Interviewer: What surface does this nanobody cover on its target, an Rrf2 family transcriptional regulator from Burkholderiaceae?

Designer: A patch of helices and loops that mixes charged and nonpolar side chains. All structures and binding changes here come from a computational model judging predicted interfaces, not from measurement.

Interviewer: The target sequence is: MRLTDYTDYSLRVMLYLAVRGEGLATIQEISDAYGISKNHLMKVVQQLGELGWVDTVRGRNGGLRLFPASLELTVGQVVRATESDFALVGCFATDGGESRGCVIEPQCRLKGVLAAARDAFFAELDRHRLGELAEPASPLAALLGIRPVVPVRAESSPDDPSATAEPPSAAG

The starting nanobody is: QVQLVESGGGLVQVGGSLRLSCVVSGSITSNAIMGWYRQAPGKRREMVADILSNGYPTYAGSVKGRFTISRDNAKKTSYLQMNNVKPEDTGVYYCRLLDRRKYWGQGTQVTVSS

Computed backbone of the complex, before any changes:
Amino acid sequence: MRLTDYTDYSLRVMLYLAVRGEGLATIQEISDAYGISKNHLMKVVQQLGELGWVDTVRGRNGGLRLFPASLELTVGQVVRATESDFALVGCFATDGGESRGCVIEPQCRLKGVLAAARDAFFAELDRHRLGELAEPASPLAALLGIRPVVPVRAESSPDDPSATAEPPSAAG
Amino acid sequence: QVQLVESGGGLVQVGGSLRLSCVVSGSITSNAIMGWYRQAPGKRREMVADILSNGYPTYAGSVKGRFTISRDNAKKTSYLQMNNVKPEDTGVYYCRLLDRRKYWGQGTQVTVSS
Repeated sequence: MRLTDYTDYSLRVMLYLAVRGEGLATIQEISDAYGISKNHLMKVVQQLGELGWVDTVRGRNGGLRLFPASLELTVGQVVRATESDFALVGCFATDGGESRGCVIEPQCRLKGVLAAARDAFFAELDRHRLGELAEPASPLAALLGIRPVVPVRAESSPDDPSATAEPPSAAG
Repeated sequence: QVQLVESGGGLVQVGGSLRLSCVVSGSITSNAIMGWYRQAPGKRREMVADILSNGYPTYAGSVKGRFTISRDNAKKTSYLQMNNVKPEDTGVYYCRLLDRRKYWGQGTQVTVSS
């Protein structure tokens, strides 16, 4: 069982924007950070904008950011909105419509077991908000290639002659 | 100027039902998220239910199956139907709106008596 690419990429885009914080990101920088094609990300971002979760700022200095409200979304809320179907087996086979039927359905305990498993999956996802997953931001930013403003080493260590201009590693 | 006005709080017996309403006044976007939170004395404010702009609800585990959130986008109103209430449901219930910013109502007291 696997989430769709749409759900996976939606979660990754929103996590990237949450870690990046304020300011605008480009689709290109997100593409570079995750190795996801720009064409896929363009489609995902359009749909996240239609859901009201990503702010697409127009203009030559535009870009992407989360609305502040989006940090309050749970992983479960995102998955439910981006996945069209969580029917695990044929007798689940509708989004509130009719099931496809099953000859043992009057006595079938398997449907109940699988429904409970799906409910447990969402119960765990509902415990985790996007803002929570973006913390601590510094280690995640380092992994994503989001560079912080580099503290000057000479400010903190008078004994250490500044031998390198390379920024220090982001650490949590 | 966004304002949230809760109503429907009060005293309810264990096992009973109560319906809370929150009316939003002012200009809000079509992507606003509505919700209900509660705070018992001495505890942190906790989520009870949220409902997305597309109508998709989410519930705290402690209320799932007993409480139902719904919304009427035309009236800019959210509802929390509280069924089979328990003593631990006692607290101040706050309406919350997420619409670029976070907005809170002033709260309505719900007291569950045995």

Numbering is sequential along each chain, not by an antibody scheme. Mutations are always in the binder, and each trial is compared with the reference, the best design so far. What does D50Y+T58L do?

Designer: Both sit in CDR2, with unknown contacts because the starting design has no reliable pose. The pair is predicted to bind worse. It cannot be placed either, so contacts offer no explanation.

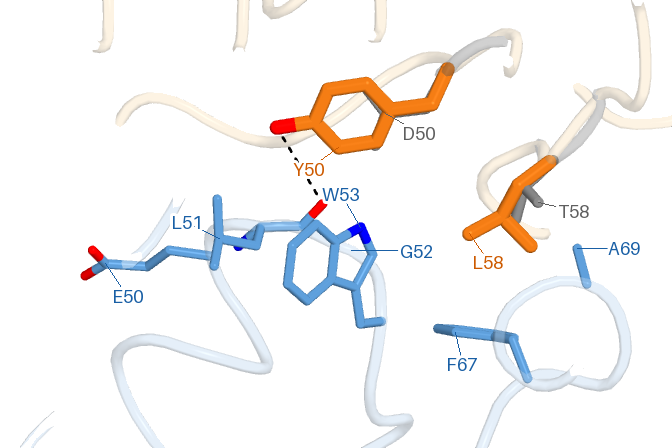
D50Y+T58L is overlaid near target E50, L51 and F67, with old side chains gray, new ones orange and target residues blue. Dashes in these pictures mark polar contacts in a single prediction; the text goes by what most predictions agree on, which may be fewer bonds.

Interviewer: And N54S+R100P?

Designer: These change CDR2 and CDR3, again without known partners. Predicted affinity decreases, and the pose stays uncertain.

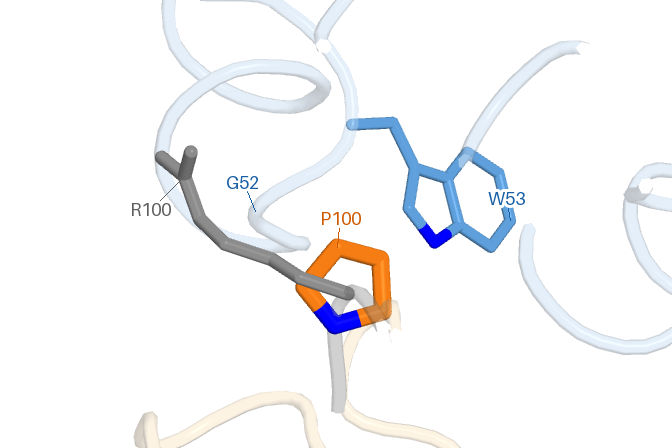
R100P is overlaid near target G52 and W53.

Interviewer: What about T58L+R100E?

Designer: Neither old residue has assignable contacts. The combination is expected to reduce affinity, with no dependable pose to show why.

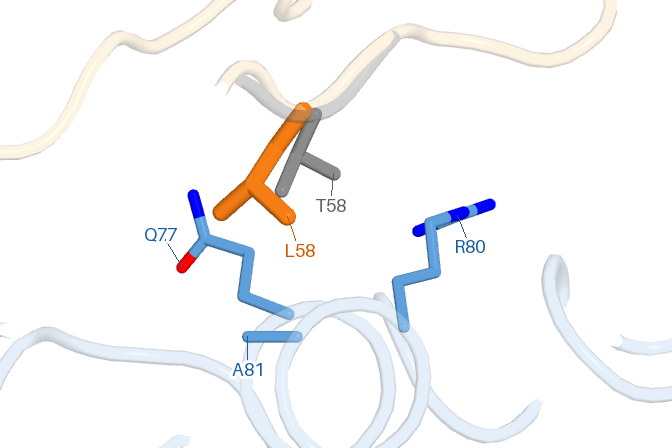
T58L is overlaid near target Q77, R80 and A81.

Interviewer: And T58S alone?

Designer: This removes a methyl group from the still unplaced T58. Predicted affinity increases greatly, making this the reference. A pose emerges in which S58 hydrogen-bonds to target D126. Serine may bring its hydroxyl to that carboxylate more easily than branched threonine, while leucine has none to offer.

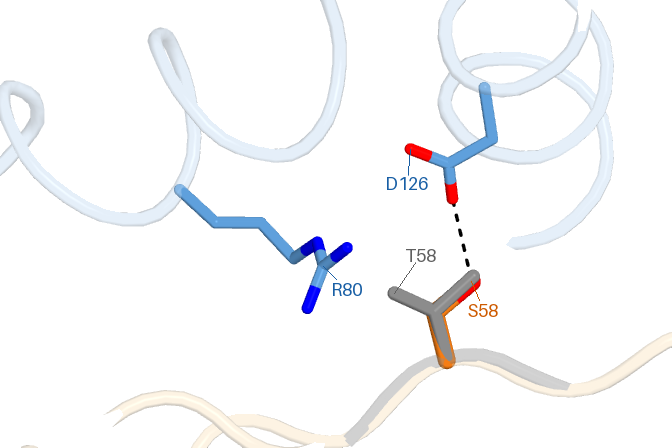
T58S is overlaid beside target R80 and D126.

Interviewer: How does L52Q+K102I fare?

Designer: L52 in CDR2 rests against target R80 and A81, and K102 in CDR3 forms a salt bridge with target E72. The pair is expected to enhance affinity and is carried forward.

Q52 lies against target Q77 and R80, hydrogen-bonding to R80 and the Q77 backbone, while I102 contacts target A69 and E72. Glutamine plausibly suits this polar spot by combining packing with hydrogen bonds, though neither mutation is isolated. There are costs: binder D50 loses its salt bridge to target R80, and binder Y56 loses its backbone hydrogen bond to R80 and its contact with target F122.

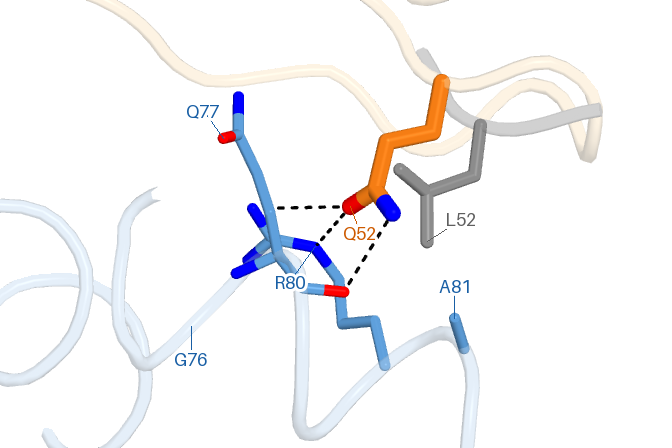
L52Q appears with target Q77, R80 and A81.

Interviewer: What happens with Q52N+Y56F?

Designer: Q52 has those hydrogen bonds, and Y56 in CDR2 leans on target R80. Predicted affinity is about unchanged, so the reference stays. In a shifted pose, the shorter N52 only grazes target R80 and A81, F56 meets target R80 and F122, and binder L98 leaves target E72. Added aromatic packing may offset the lost bonds.

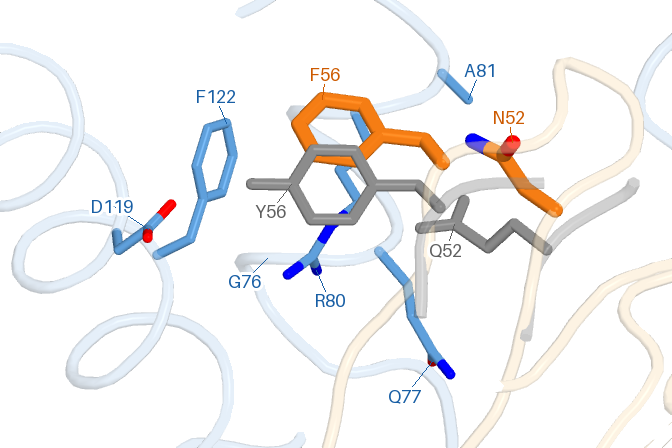
Q52N+Y56F appears with target Q77, R80, A81 and F122.

Interviewer: And Q52W+L98Y?

Designer: Q52 engages target Q77 and R80, while L98 in CDR3 nestles against target A69, E72 and L73. The variant is predicted to bind far worse. No reliable pose remains, perhaps because one or both rings are too bulky.

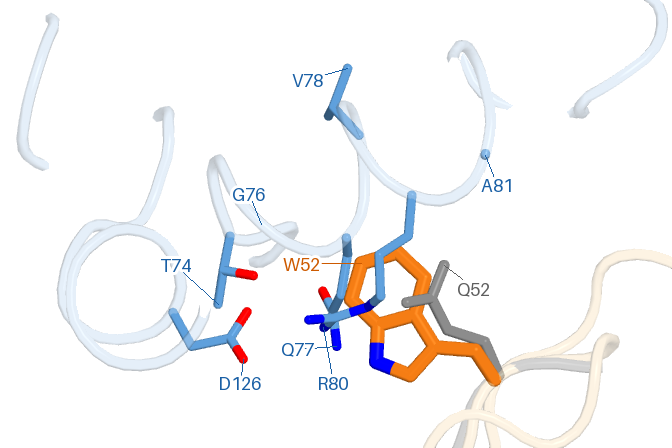
Q52W is superimposed on the earlier pose near target Q77 and R80.

Interviewer: What does R100Y do?

Designer: R100 lies against target G52 and F67, and its backbone hydrogen-bonds to that of target A69. The mutation is predicted to destabilize the complex strongly. Y100 still touches G52 and F67, but the pose shifts and the backbone bond is gone. Flexible arginine may let packing and backbone pairing coexist where a rigid ring cannot.

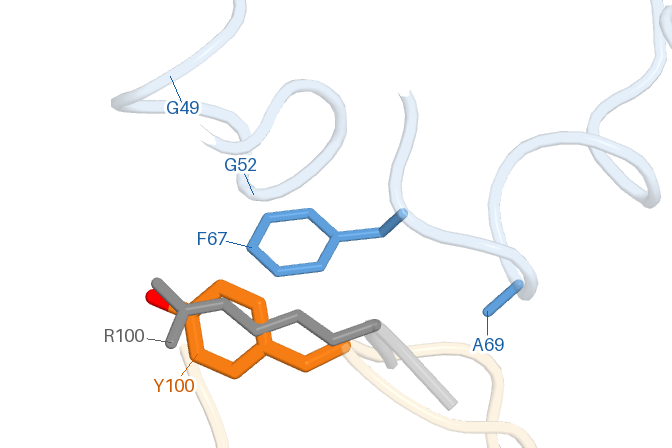
R100Y appears with target G52, F67 and A69.

Interviewer: And N54V+R100N?

Designer: N54 just brushes target R80, and R100 holds target G52, F67 and A69. Predicted affinity decreases sharply. The pose moves, V54 has no steady partner, and N100 keeps only F67. Binder Y56 gains a backbone hydrogen bond to target R80, but binder L98 loses target A69. Asparagine may be too short, although valine could share the blame.

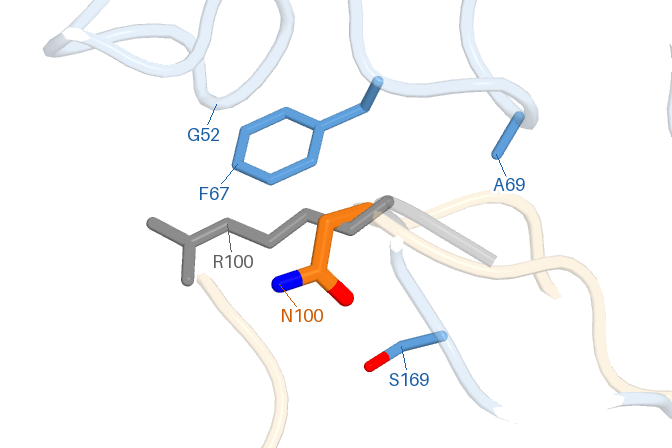
R100N is overlaid near target G52, F67 and A69.

Interviewer: How about D50T+L98W?

Designer: D50 hydrogen-bonds to target Q77, and L98 touches target A69, E72 and L73. This is predicted to be very harmful. The binder can no longer be placed confidently, so a lost bond or crowding by tryptophan is only a guess.

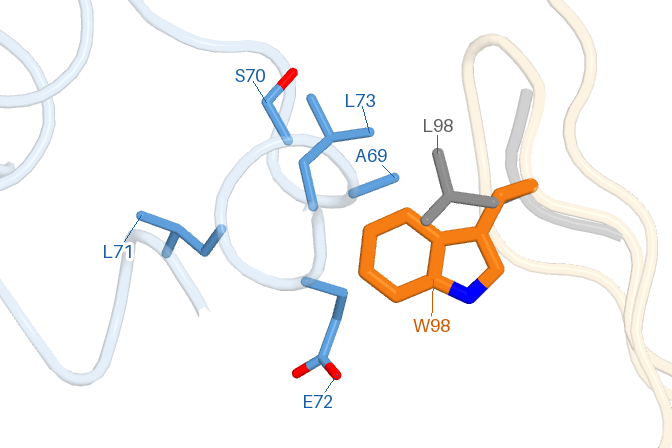
L98W is superimposed on the earlier pose near target A69, E72 and L73.

Interviewer: What about N31D?

Designer: N31 in CDR1 hydrogen-bonds to the backbone of target E50 and touches target L51. The swap is expected to reduce affinity greatly. D31 keeps the L51 contact without the bond, and as the pose shifts, binder Q52 and L98 lose packing against target R80 and E72, respectively. Aspartate lacks the amide's hydrogen-bond donor and brings negative charge near E50, either of which could explain it.

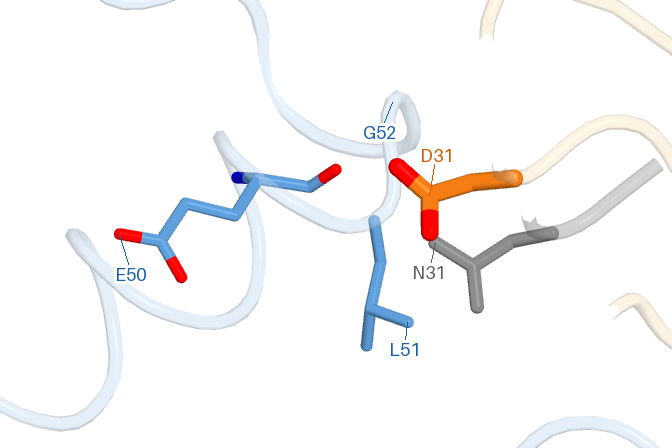
N31D appears with target E50, L51 and G52.

Interviewer: And R100P alone?

Designer: R100 has its contacts with target G52 and F67 and its backbone bond to target A69. Proline is predicted to bind far worse, with no trustworthy pose. It has no backbone NH and restricts the loop, which probably disrupts that pairing.

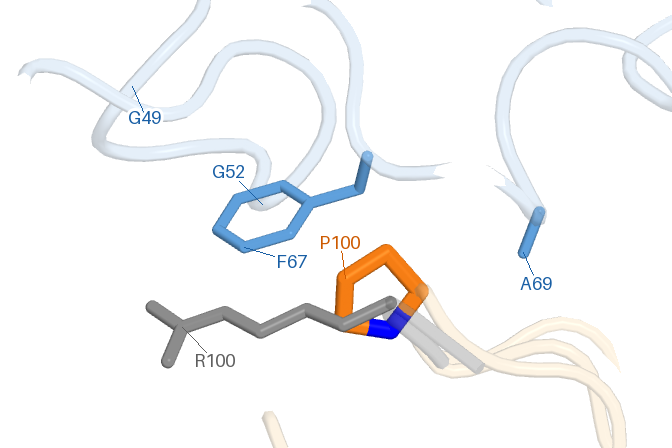
R100P is superimposed on the earlier pose near target G52, F67 and A69.

Interviewer: What comes of N31L+R100S?

Designer: The old residues hydrogen-bond to the target backbone at E50 and A69, respectively. Predicted affinity decreases steeply, and the pose becomes uncertain. Leucine's side chain cannot hydrogen-bond, and serine may be too small to cover target F67.

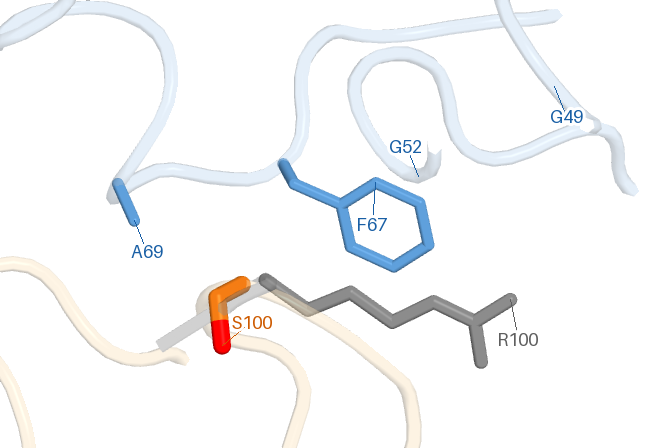
R100S appears with target G52, F67 and A69.

Interviewer: And I33L+R100P?

Designer: I33 in CDR1 rests on target Q77, and R100 on target G52 and F67. The pair is predicted to destabilize the complex severely, leaving no clear pose. R100P does that alone, so this says little about I33L.

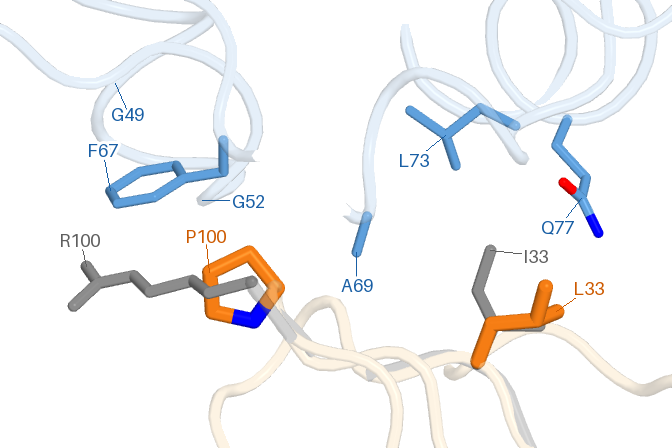
I33L+R100P is superimposed on the earlier pose near target F67, A69 and Q77.

Interviewer: How does N31T+D50I do?

Designer: N31 bonds to the target's E50 backbone, and D50 to target Q77. The variant is predicted to bind much worse and has no dependable placement. Isoleucine cannot replace aspartate's hydrogen bond, which may matter, but this trial cannot separate the mutations.

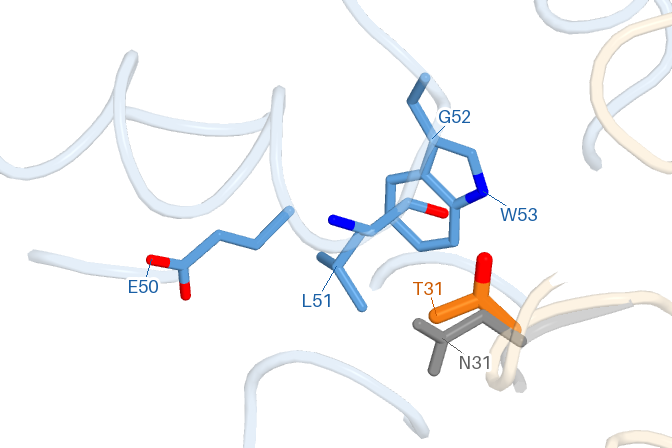
N31T is superimposed on the earlier pose near target E50 and L51.

Interviewer: And N31Y+R100T?

Designer: N31 meets target E50 and L51, while R100 meets target G52, F67 and A69. This is expected to reduce affinity substantially. The pose is unresolved, possibly because tyrosine is too large, threonine too short, or both.

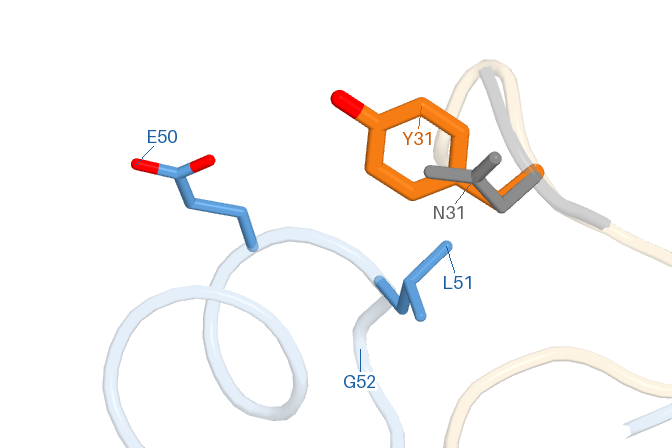
N31Y is superimposed on the earlier pose near target E50, L51 and G52.

Interviewer: What about N31T+Y56W?

Designer: N31 has those same partners, and Y56 touches only target R80. The pair is predicted to bind better and becomes the reference.

With a shift in pose, T31 both touches target L51 and hydrogen-bonds to its backbone, while W56 spreads across target R80, F86 and F122. Binder K64 gains a salt bridge to target D119, and binder R96 loses one to target E72. The broad indole probably suits the two phenylalanines, and threonine preserves a small hydrogen-bond donor. Neither earns sole credit, but threonine's acceptability here casts suspicion on D50I in the earlier pairing.

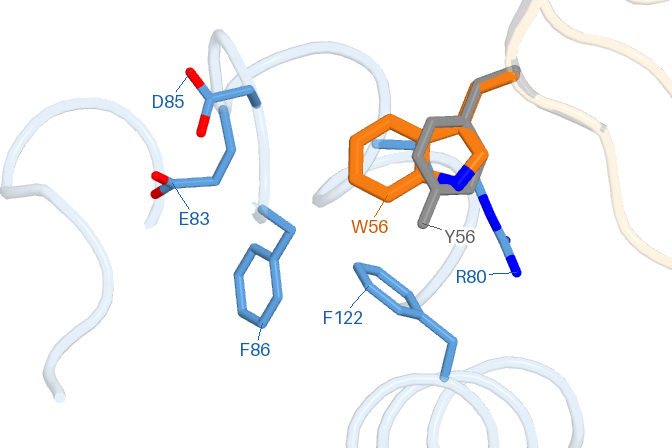
Y56W is overlaid near target R80, F86 and F122.

Interviewer: And W56E+L98M?

Designer: W56 covers target R80, F86 and F122, and L98 now touches target E72 and L73. This is predicted to be very harmful, and no convincing pose survives. Glutamate likely suits the phenylalanines poorly, though methionine may contribute.

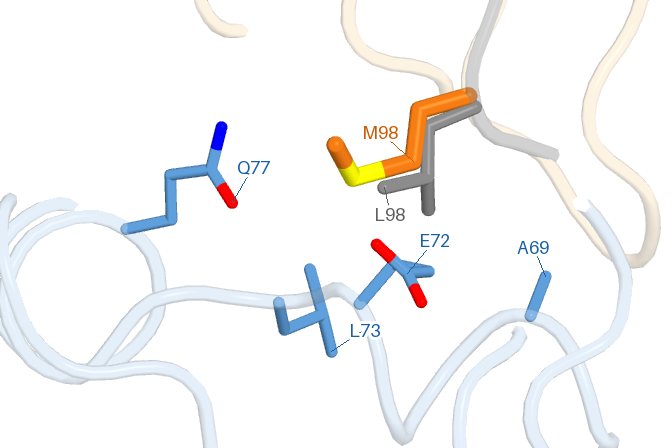
L98M is superimposed on the earlier pose near target E72 and L73.

Interviewer: Which design comes out best overall?

Designer: The one carrying N31T+L52Q+Y56W+T58S+K102I. It is predicted to bind far better than the start, with moderate confidence in its interface.

Its sequence is: QVQLVESGGGLVQVGGSLRLSCVVSGSITSTAIMGWYRQAPGKRREMVADIQSNGWPSYAGSVKGRFTISRDNAKKTSYLQMNNVKPEDTGVYYCRLLDRRIYWGQGTQVTVSS

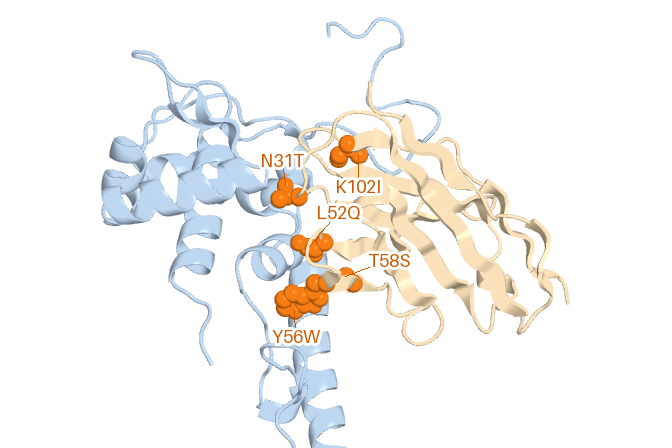
The whole complex shows the target in pale blue and the binder in pale orange, with side chains that differ from the start as orange spheres.

Interviewer: What does this target want from a binder?

Designer: The predictions favor a polar CDR2 with one broad aromatic. That means a small hydroxyl at binder position 58 for target D126 and R80, aspartate at 50 and glutamine at 52 for hydrogen bonds to target Q77, and tryptophan at 56 for target R80, F86 and F122. In CDR1, they favor a small, neutral donor at 31 facing the target backbone.

In CDR3, they favor arginine at 100 against target G52, F67 and A69, with aliphatic residues at 98 and 102 around target E72. Single mutations argue most directly for serine at 58, for keeping R100 and against aspartate at 31. Paired mutations suggest, less firmly, avoiding large rings at 52 and 98, replacement of D50, and negative charge at 56.